# Shaping a nanobody against a dehydrogenase subunit

The target was a short subunit dehydrogenase from Hyphomicrobiales, possibly just one domain of it: MIKDKVIIITGASSGIGEATAKQLASKGGKVVLGARRIDKLKQISEDIVAAGGQAVYQELDVTNPAHSKAIAALAQESFGRVDAIFLMPASCRHRRFRPLR

The starting binder was a 120-residue nanobody: QVQLQESGGGLVQPGGSLRLSCAASGSSISDYLMGWYRQDPGKGRELVALIKPSGSINYAGSVKGRFTISRDNAKNTVYLEMSSLKPEDTAVYYCNALLHYKDYGSAYFWGQGTQVTVSS

The predicted pose of the binder on its target:
Amino acid sequence: MIKDKVIIITGASSGIGEATAKQLASKGGKVVLGARRIDKLKQISEDIVAAGGQAVYQELDVTNPAHSKAIAALAQESFGRVDAIFLMPASCRHRRFRPLR
Amino acid sequence: QVQLQESGGGLVQPGGSLRLSCAASGSSISDYLMGWYRQDPGKGRELVALIKPSGSINYAGSVKGRFTISRDNAKNTVYLEMSSLKPEDTAVYYCNALLHYKDYGSAYFWGQGTQVTVSS
């Protein structure tokens, strides 16, 4: 079911995002990784490709419409389609109680 | 930006051999992860072989022992030596380059493809 599906994953540098990306890629999914942490995305992408999967990545700030358009274009250019977008949660309750983040 | 042009495809009998070439231009391939993928009509592209800048190689299980990927950075070219060809190897073969842009992301670059047909 996942084989050959092209999946954009937002928040892909989170622990849940990384695990999801690797699991989908191991099942033959083609993953397009988006997050603000480029260094982390690069490492996740390299792990996936080394395991025989397919991954590309790009900086993604979900509040920036240009970034959303760019990652959709990357998916189209790299894999020819977009089948799904996984929105990884980025909730952190401690951030609401701190004076500055 | 790199541009890729495949050549060497054709019609071959089962058990035969072919050598595919992928000539790159516009950029040196020395820093790229280079690969070969193949595609049947109406299906997605499947991995055949990868070669890292370091020289490390990975093959799909279905071609291991029969296909050999190599790179010649001086000629800016990647090769796929195919032997013991089977009808199941019939496909359009695409050369691929994966580049990491340090502060931006990554991208795949694709050639136009070359047809390999294995038919008795």

The site centred on the target's strand from Q54 to E59, flanked by helical residues including K42, E46 and V49, along with L74, S78 and F79. The binder's CDR3 loop lay along that strand, with Y104 and S106 pairing backbone to backbone with target E59 and Y57. Numbering runs sequentially along each chain, not by an antibody scheme.

All structures and binding outcomes here were computed, not measured. Each round altered the current lead, initially the starting binder.

## 1. A107F

We begin in CDR3, where A107F seemed to hurt predicted binding. Alanine had only grazed target V56 and L74. With phenylalanine, the binder could not be placed reliably, perhaps because a rigid ring was hard to accommodate there.

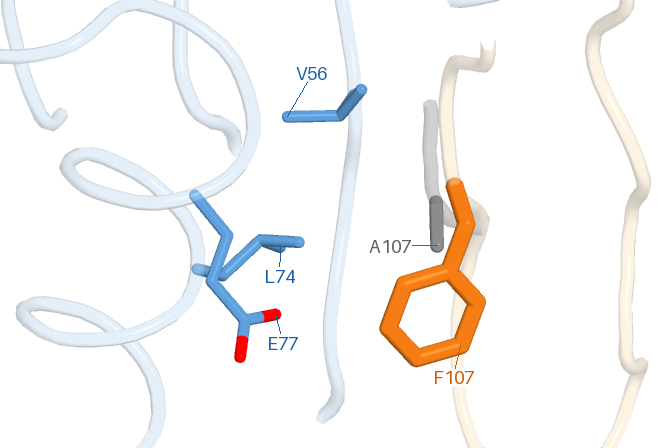
Binder change A107F near target V56, L74 and E77, with the old side chain gray, the new one orange and target residues blue. Each close-up shows one of several predicted models, with close polar atoms joined by dashes; the text counts only contacts that most of the models share.

## 2. G105L

Set against the current lead, G105L ranked lower for predicted binding. This CDR3 glycine sat lightly against target I38, Y57 and Q58, between the residues that paired with the strand. Leucine gave no dependable pose, suggesting a need for glycine's small size or backbone freedom.

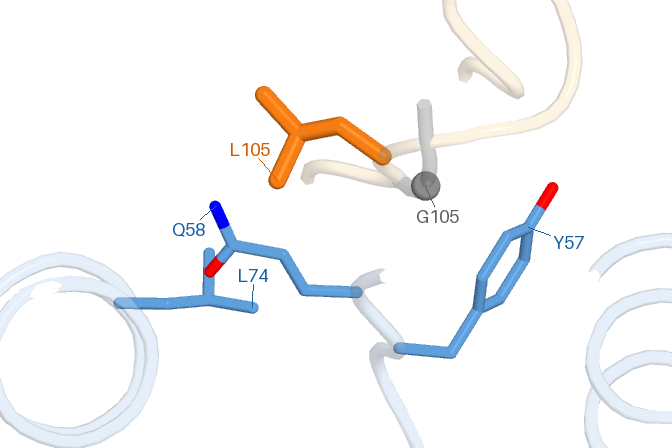
G105L beside target Y57, Q58 and L74.

## 3. L98R, D103I and S106G

For L98R, D103I and S106G together, all in CDR3, the model predicted impaired binding. L98 had brushed target V49, A55 and V56, and D103 had brushed I38 and E59, while S106 had hydrogen-bonded to and rested against Y57. The variant's placement was uncertain, and no single change could be blamed.

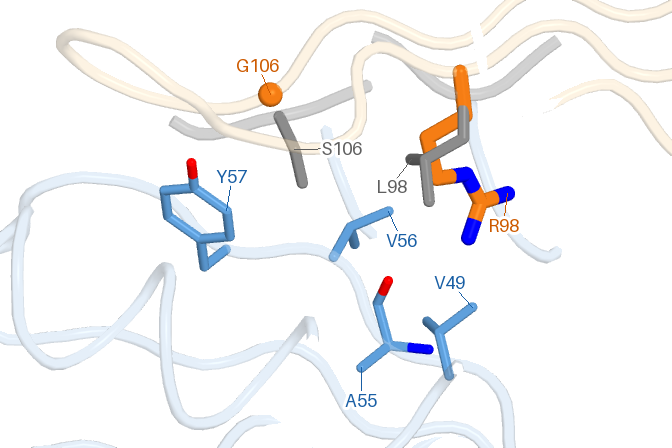
S106G and L98R, laid onto the earlier design's pose, with target V49, A55, V56 and Y57.

## 4. S106Y

S106Y appeared to weaken binding in the model. Beyond pairing through its own backbone, serine had made a further hydrogen bond to the backbone of target Y57. Tyrosine holds its hydroxyl much farther out and probably could not copy that bond. No trustworthy pose emerged.

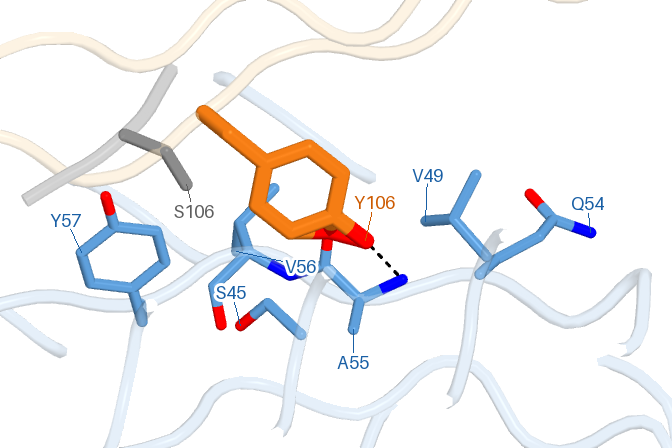
S106Y with target S45, V49 and the strand from Q54 to Y57.

## 5. A107R

Compared with the current lead, A107R ranked far higher for predicted binding and took its place. Where alanine had hardly reached the target, arginine lay against L74, hydrogen-bonded to Q58 and formed a salt bridge with E77. Elsewhere, binder R45 gained a backbone hydrogen bond to target Q54, and binder Y108 lost its packing on target S78.

Why arginine, when phenylalanine fared poorly? Plausibly, its flexible stem could follow a nonpolar surface while its charged tip reached polar neighbours.

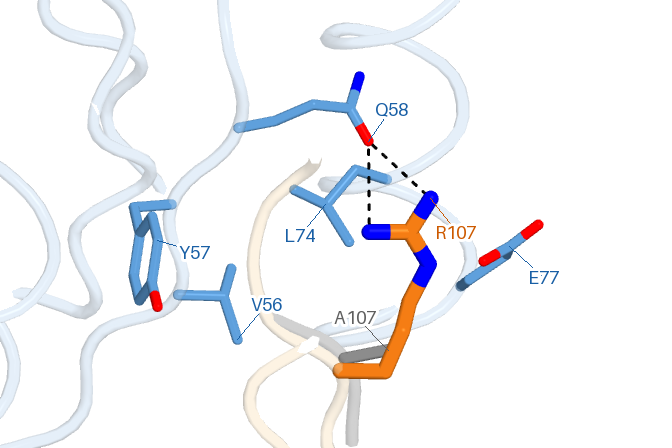
A107R among target V56, Y57, Q58, L74 and E77.

## 6. N58L, S106I and R107Q

The prediction for N58L, S106I and R107Q was greatly impaired binding. Binder N58, in CDR2, had hydrogen-bonded to the backbone of target A50, which leucine's side chain cannot do. The other changes removed the serine hydroxyl beside target Y57 and the positive charge beside target E77. With no reliable pose, these possible costs could not be separated.

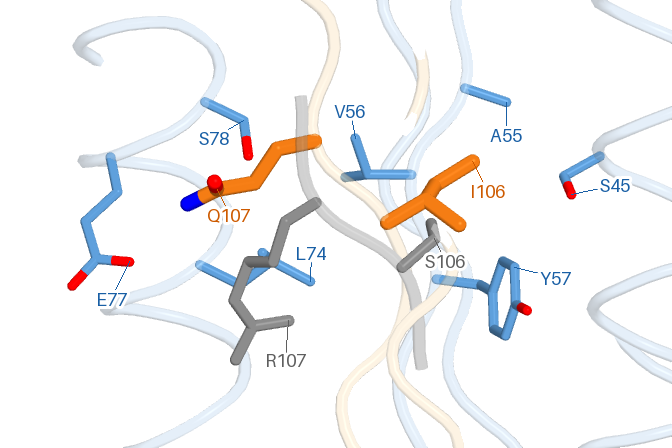
S106I and R107Q with target A55, V56, Y57, L74 and E77.

## 7. G105D

G105D looked very damaging to predicted binding. Glycine had made only faint contact with target Y57 and Q58, yet aspartate left the binder without a convincing placement. Since nonpolar leucine had also lost ground here, the trouble may have been having a side chain at all.

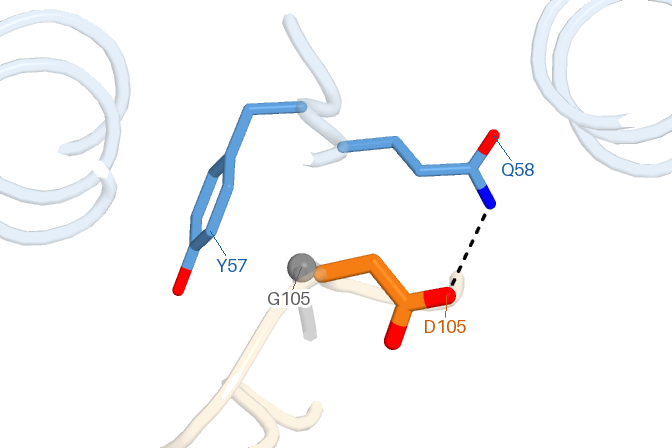
G105D next to target Y57 and Q58.

## 8. L50Y

Beside the current lead, the CDR2 change L50Y came out lower in predicted binding. Tyrosine kept leucine's packing against target V49 and added a hydrogen bond to that residue's backbone, while binder Y104 gained one to target Q58.

However, binder N58 lost its bond to target A50, and binder R45 lost its bond to target Q54. The larger ring may have disturbed the surrounding fit more than it helped locally.

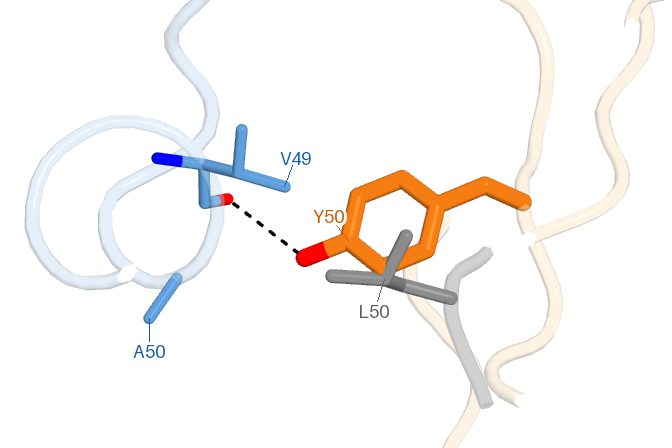
L50Y facing target V49 and A50.

## 9. S106M

For S106M, the computed result was weaker binding. Methionine preserved the backbone pairing with target Y57 and spread across S45, A55, V56 and Y57, but gave up serine's additional hydrogen bond.

Binder H100 picked up packing and a hydrogen bond with target E46, while the framework's Y37 and R45 lost contact with target Q54. Broader packing apparently did not repay those losses.

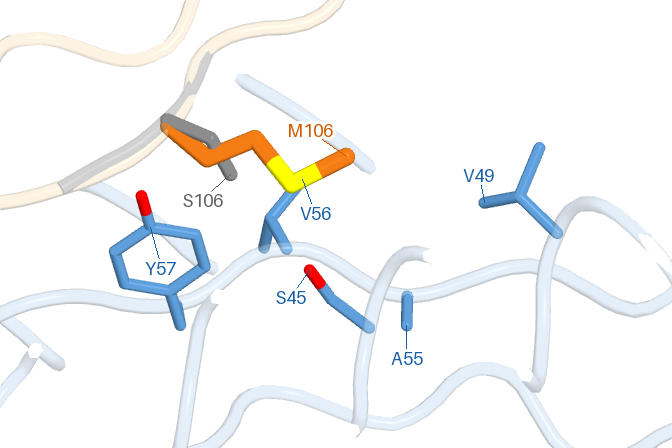
S106M against target S45, V49, A55, V56 and Y57.

## 10. L33V, G105K and Y108I

Together, L33V, G105K and Y108I seemed to help predicted binding, and this variant became the current lead. In CDR1, L33 had skimmed target V49, whereas valine made no lasting contact. Lysine at 105 leaned on target Q58.

In CDR3, Y108 had packed against target A55, V56 and F79 and hydrogen-bonded to the A55 backbone. Isoleucine dropped that bond and nestled against V56, S78 and F79. Binder W110 gained packing on target Q54, while binder R45 lost its bond there. This round alone could not say which change helped.

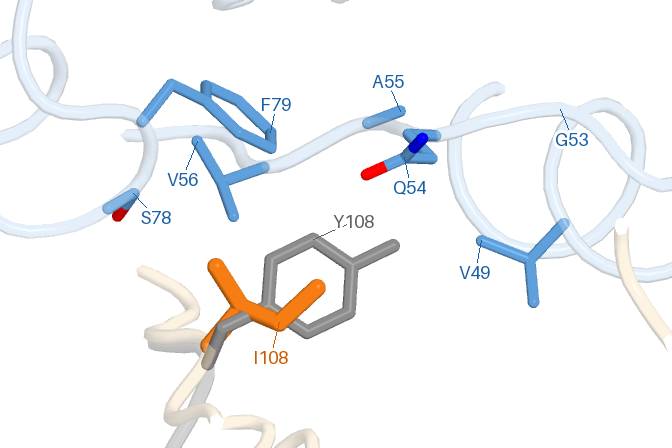
Y108I with target A55, V56, S78 and F79.

## 11. K105G

Against the current lead, K105G ranked far higher for predicted binding and was carried forward. Lysine's packing on target Q58 gave way to glycine's light touch on I38, Y57 and Q58.

So lysine had been a liability, and the previous gain belonged to L33V, Y108I or both. Less contact was better here, perhaps because glycine let the loop settle along the strand.

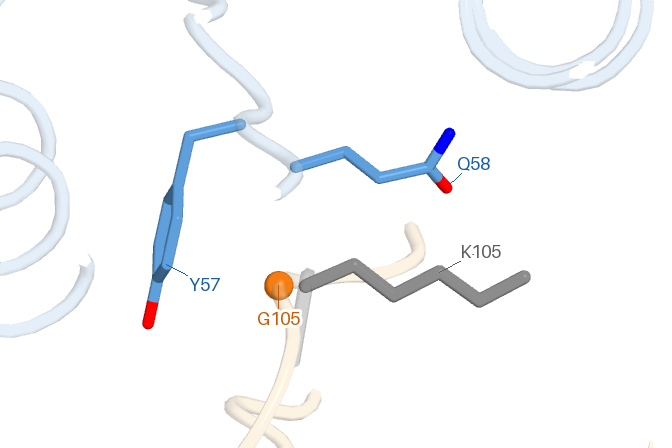
K105G alongside target Y57 and Q58.

## 12. L50P

With L50P, the model forecast a large loss of binding. Leucine had rested on target V49, but proline held no steady contact, and binder W110 lost its packing on target Q54. Proline has little reach and restricts the backbone, so it may have both uncovered V49 and distorted the start of CDR2.

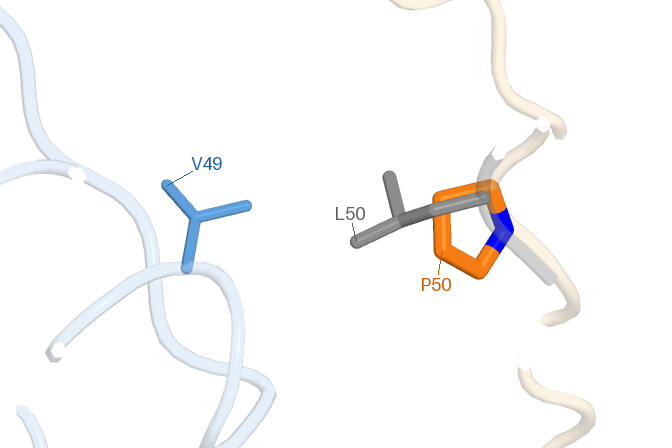
L50P opposite target V49.

## 13. N58R, L98G and S106V

The combination of N58R, L98G and S106V appeared to hurt modelled binding badly. It replaced the asparagine bonded to target A50, removed the leucine side chain near target V49, A55 and V56, and took away the hydroxyl beside target Y57. No credible pose resulted, and any of these changes could have contributed.

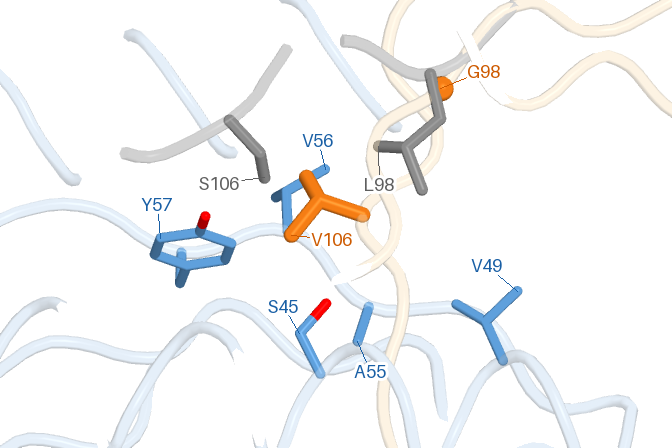
S106V and L98G, overlaid on the earlier design's pose, with target S45, V49, A55, V56 and Y57.

## 14. G105S

G105S ranked below the current lead for predicted binding. Serine packed against target Q58, which glycine had scarcely touched. Even this small side chain carried a cost, supporting the idea that the loop needed glycine's flexibility or lack of bulk.

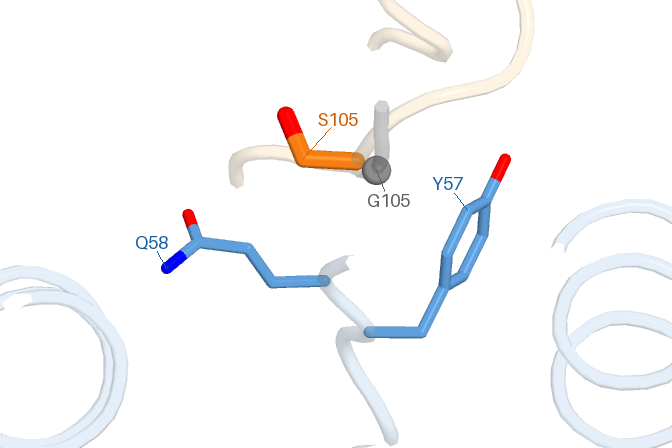
G105S close to target Y57 and Q58.

## 15. R107L

The model's verdict on R107L was sharply reduced binding. In the current lead, arginine's only steady contact was with target L74, its earlier polar bonds no longer appearing. Leucine hardly reached L74, and the binder shifted position. Arginine's length may therefore have mattered, so the salt bridge need not have been the whole explanation for its benefit.

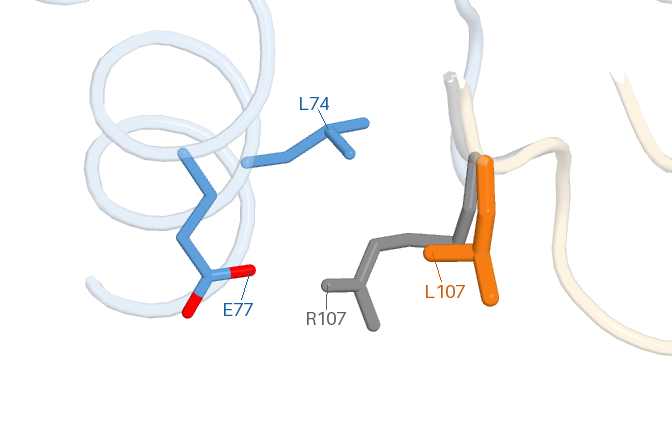
R107L near target L74 and E77.

## 16. H100D

H100D, in CDR3, seemed to work against predicted binding. Histidine had packed against target K42 and Y57 and hydrogen-bonded to Y57. Aspartate kept the Y57 interactions but lost the K42 packing and put a negative charge near target E46. That lost packing and the likely repulsion could both have counted.

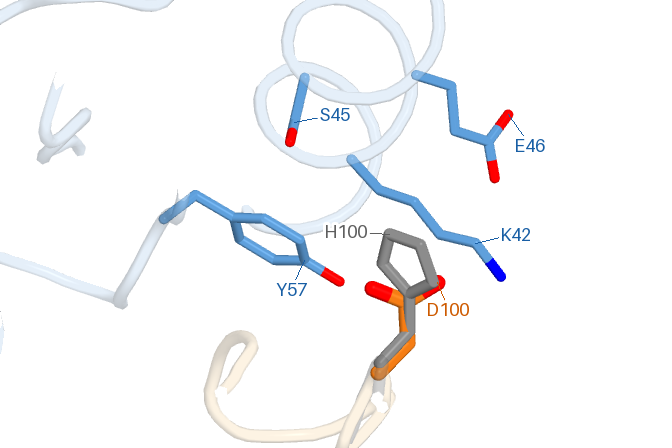
H100D among target K42, S45, E46 and Y57.

## 17. H100I

Relative to the current lead, H100I ranked far lower for predicted binding. Isoleucine kept histidine's packing against target K42 but lost both the packing and the hydrogen bond with Y57. Aspartate had held on to Y57 and suffered less, which suggests that Y57 was the more important partner.

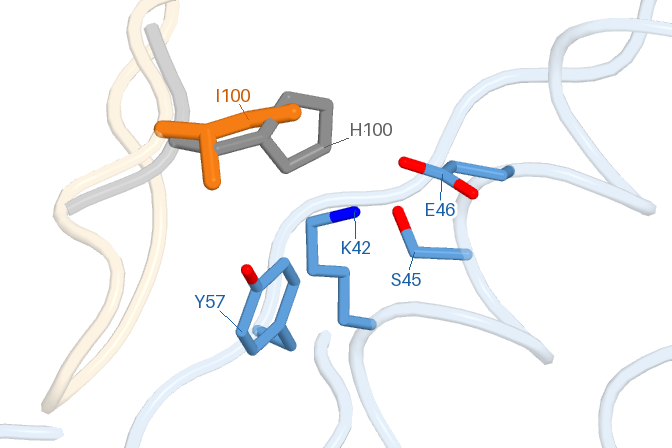
H100I with target K42, S45, E46 and Y57.

## 18. S106Y

When S106Y was tried again, now on the current lead, computed binding fell steeply. Serine had still been hydrogen-bonded to target Y57, and tyrosine once more gave no reliable placement. The gains elsewhere had evidently not made this position tolerant of the ring.

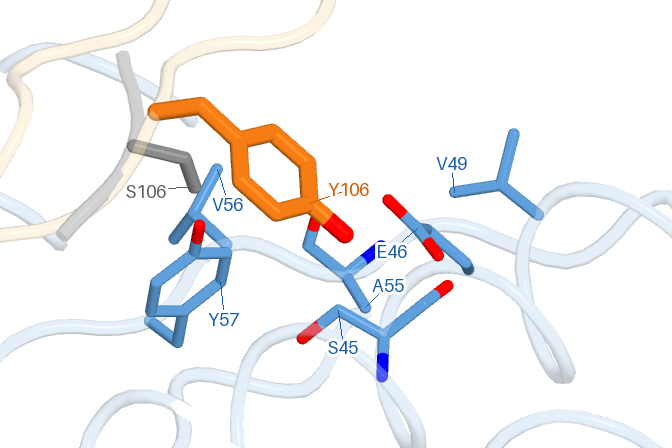
S106Y near target S45, V49, A55, V56 and Y57.

## 19. S106F

S106F also looked strongly harmful to predicted binding. Serine's snug contact with target Y57 gave way to an unresolved pose. With phenylalanine, tyrosine and methionine each losing ground as single changes, serine's small size and hydroxyl were the likely advantages.

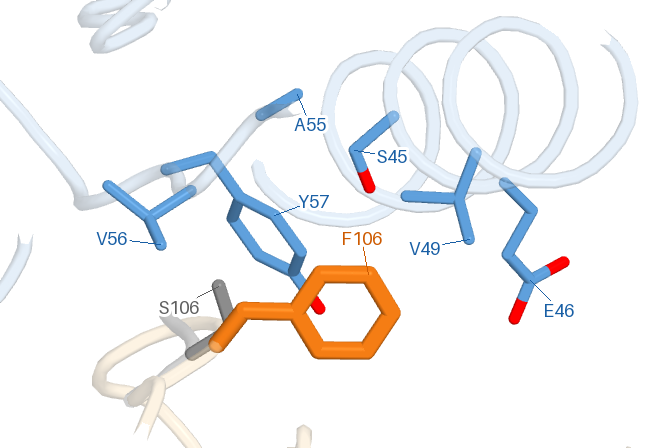
S106F beside target S45, V49, A55, V56 and Y57.

## What this target wants from a binder

The best design overall came from round 11 and carried L33V, A107R and Y108I: QVQLQESGGGLVQPGGSLRLSCAASGSSISDYVMGWYRQDPGKGRELVALIKPSGSINYAGSVKGRFTISRDNAKNTVYLEMSSLKPEDTAVYYCNALLHYKDYGSRIFWGQGTQVTVSS

Its predicted binding was far better than that of the starting binder, and its modelled interface was confident.

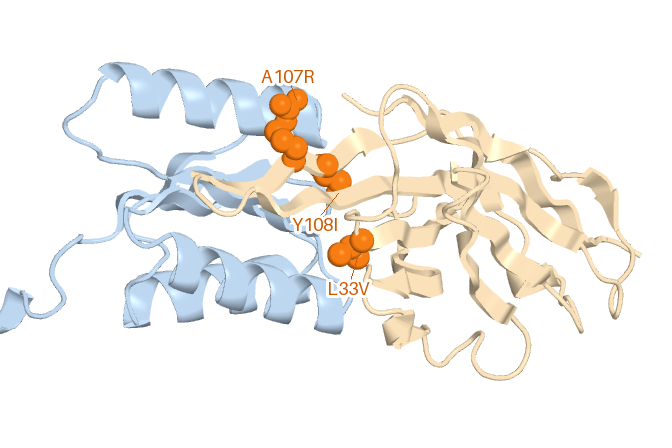
The whole final complex, with the target pale blue, the binder pale orange and side chains that differ from the start as orange spheres.

The predictions favor a CDR3 that pairs with the target's strand, through binder Y104 to target E59 and binder S106 to target Y57. They favor glycine at 105 and a small hydrogen-bonding serine at 106. Histidine suited 100, where it engaged target K42 and Y57, and the long arginine suited 107, where it reached target L74. Isoleucine at 108 fitted against target V56 and S78, though its benefit was never separated from that of L33V.

Around that loop, binder L50 covered target V49, and binder N58 bonded to the backbone of target A50. The framework contributed too, with Y37 and W110 on target Q54, L47 on target G52, and W110 bonded to the backbone of target S78. Those framework residues were never varied, and N58 was changed only in combinations.

The predictions argue against side chains at binder position 105, bulk at 106, phenylalanine or leucine at 107, and tyrosine or proline at 50. At 100, they disfavor losing target Y57 or placing an acid near target E46. Above all, they favor preserving the fit along the strand, since extra contacts repeatedly came with weaker predicted binding.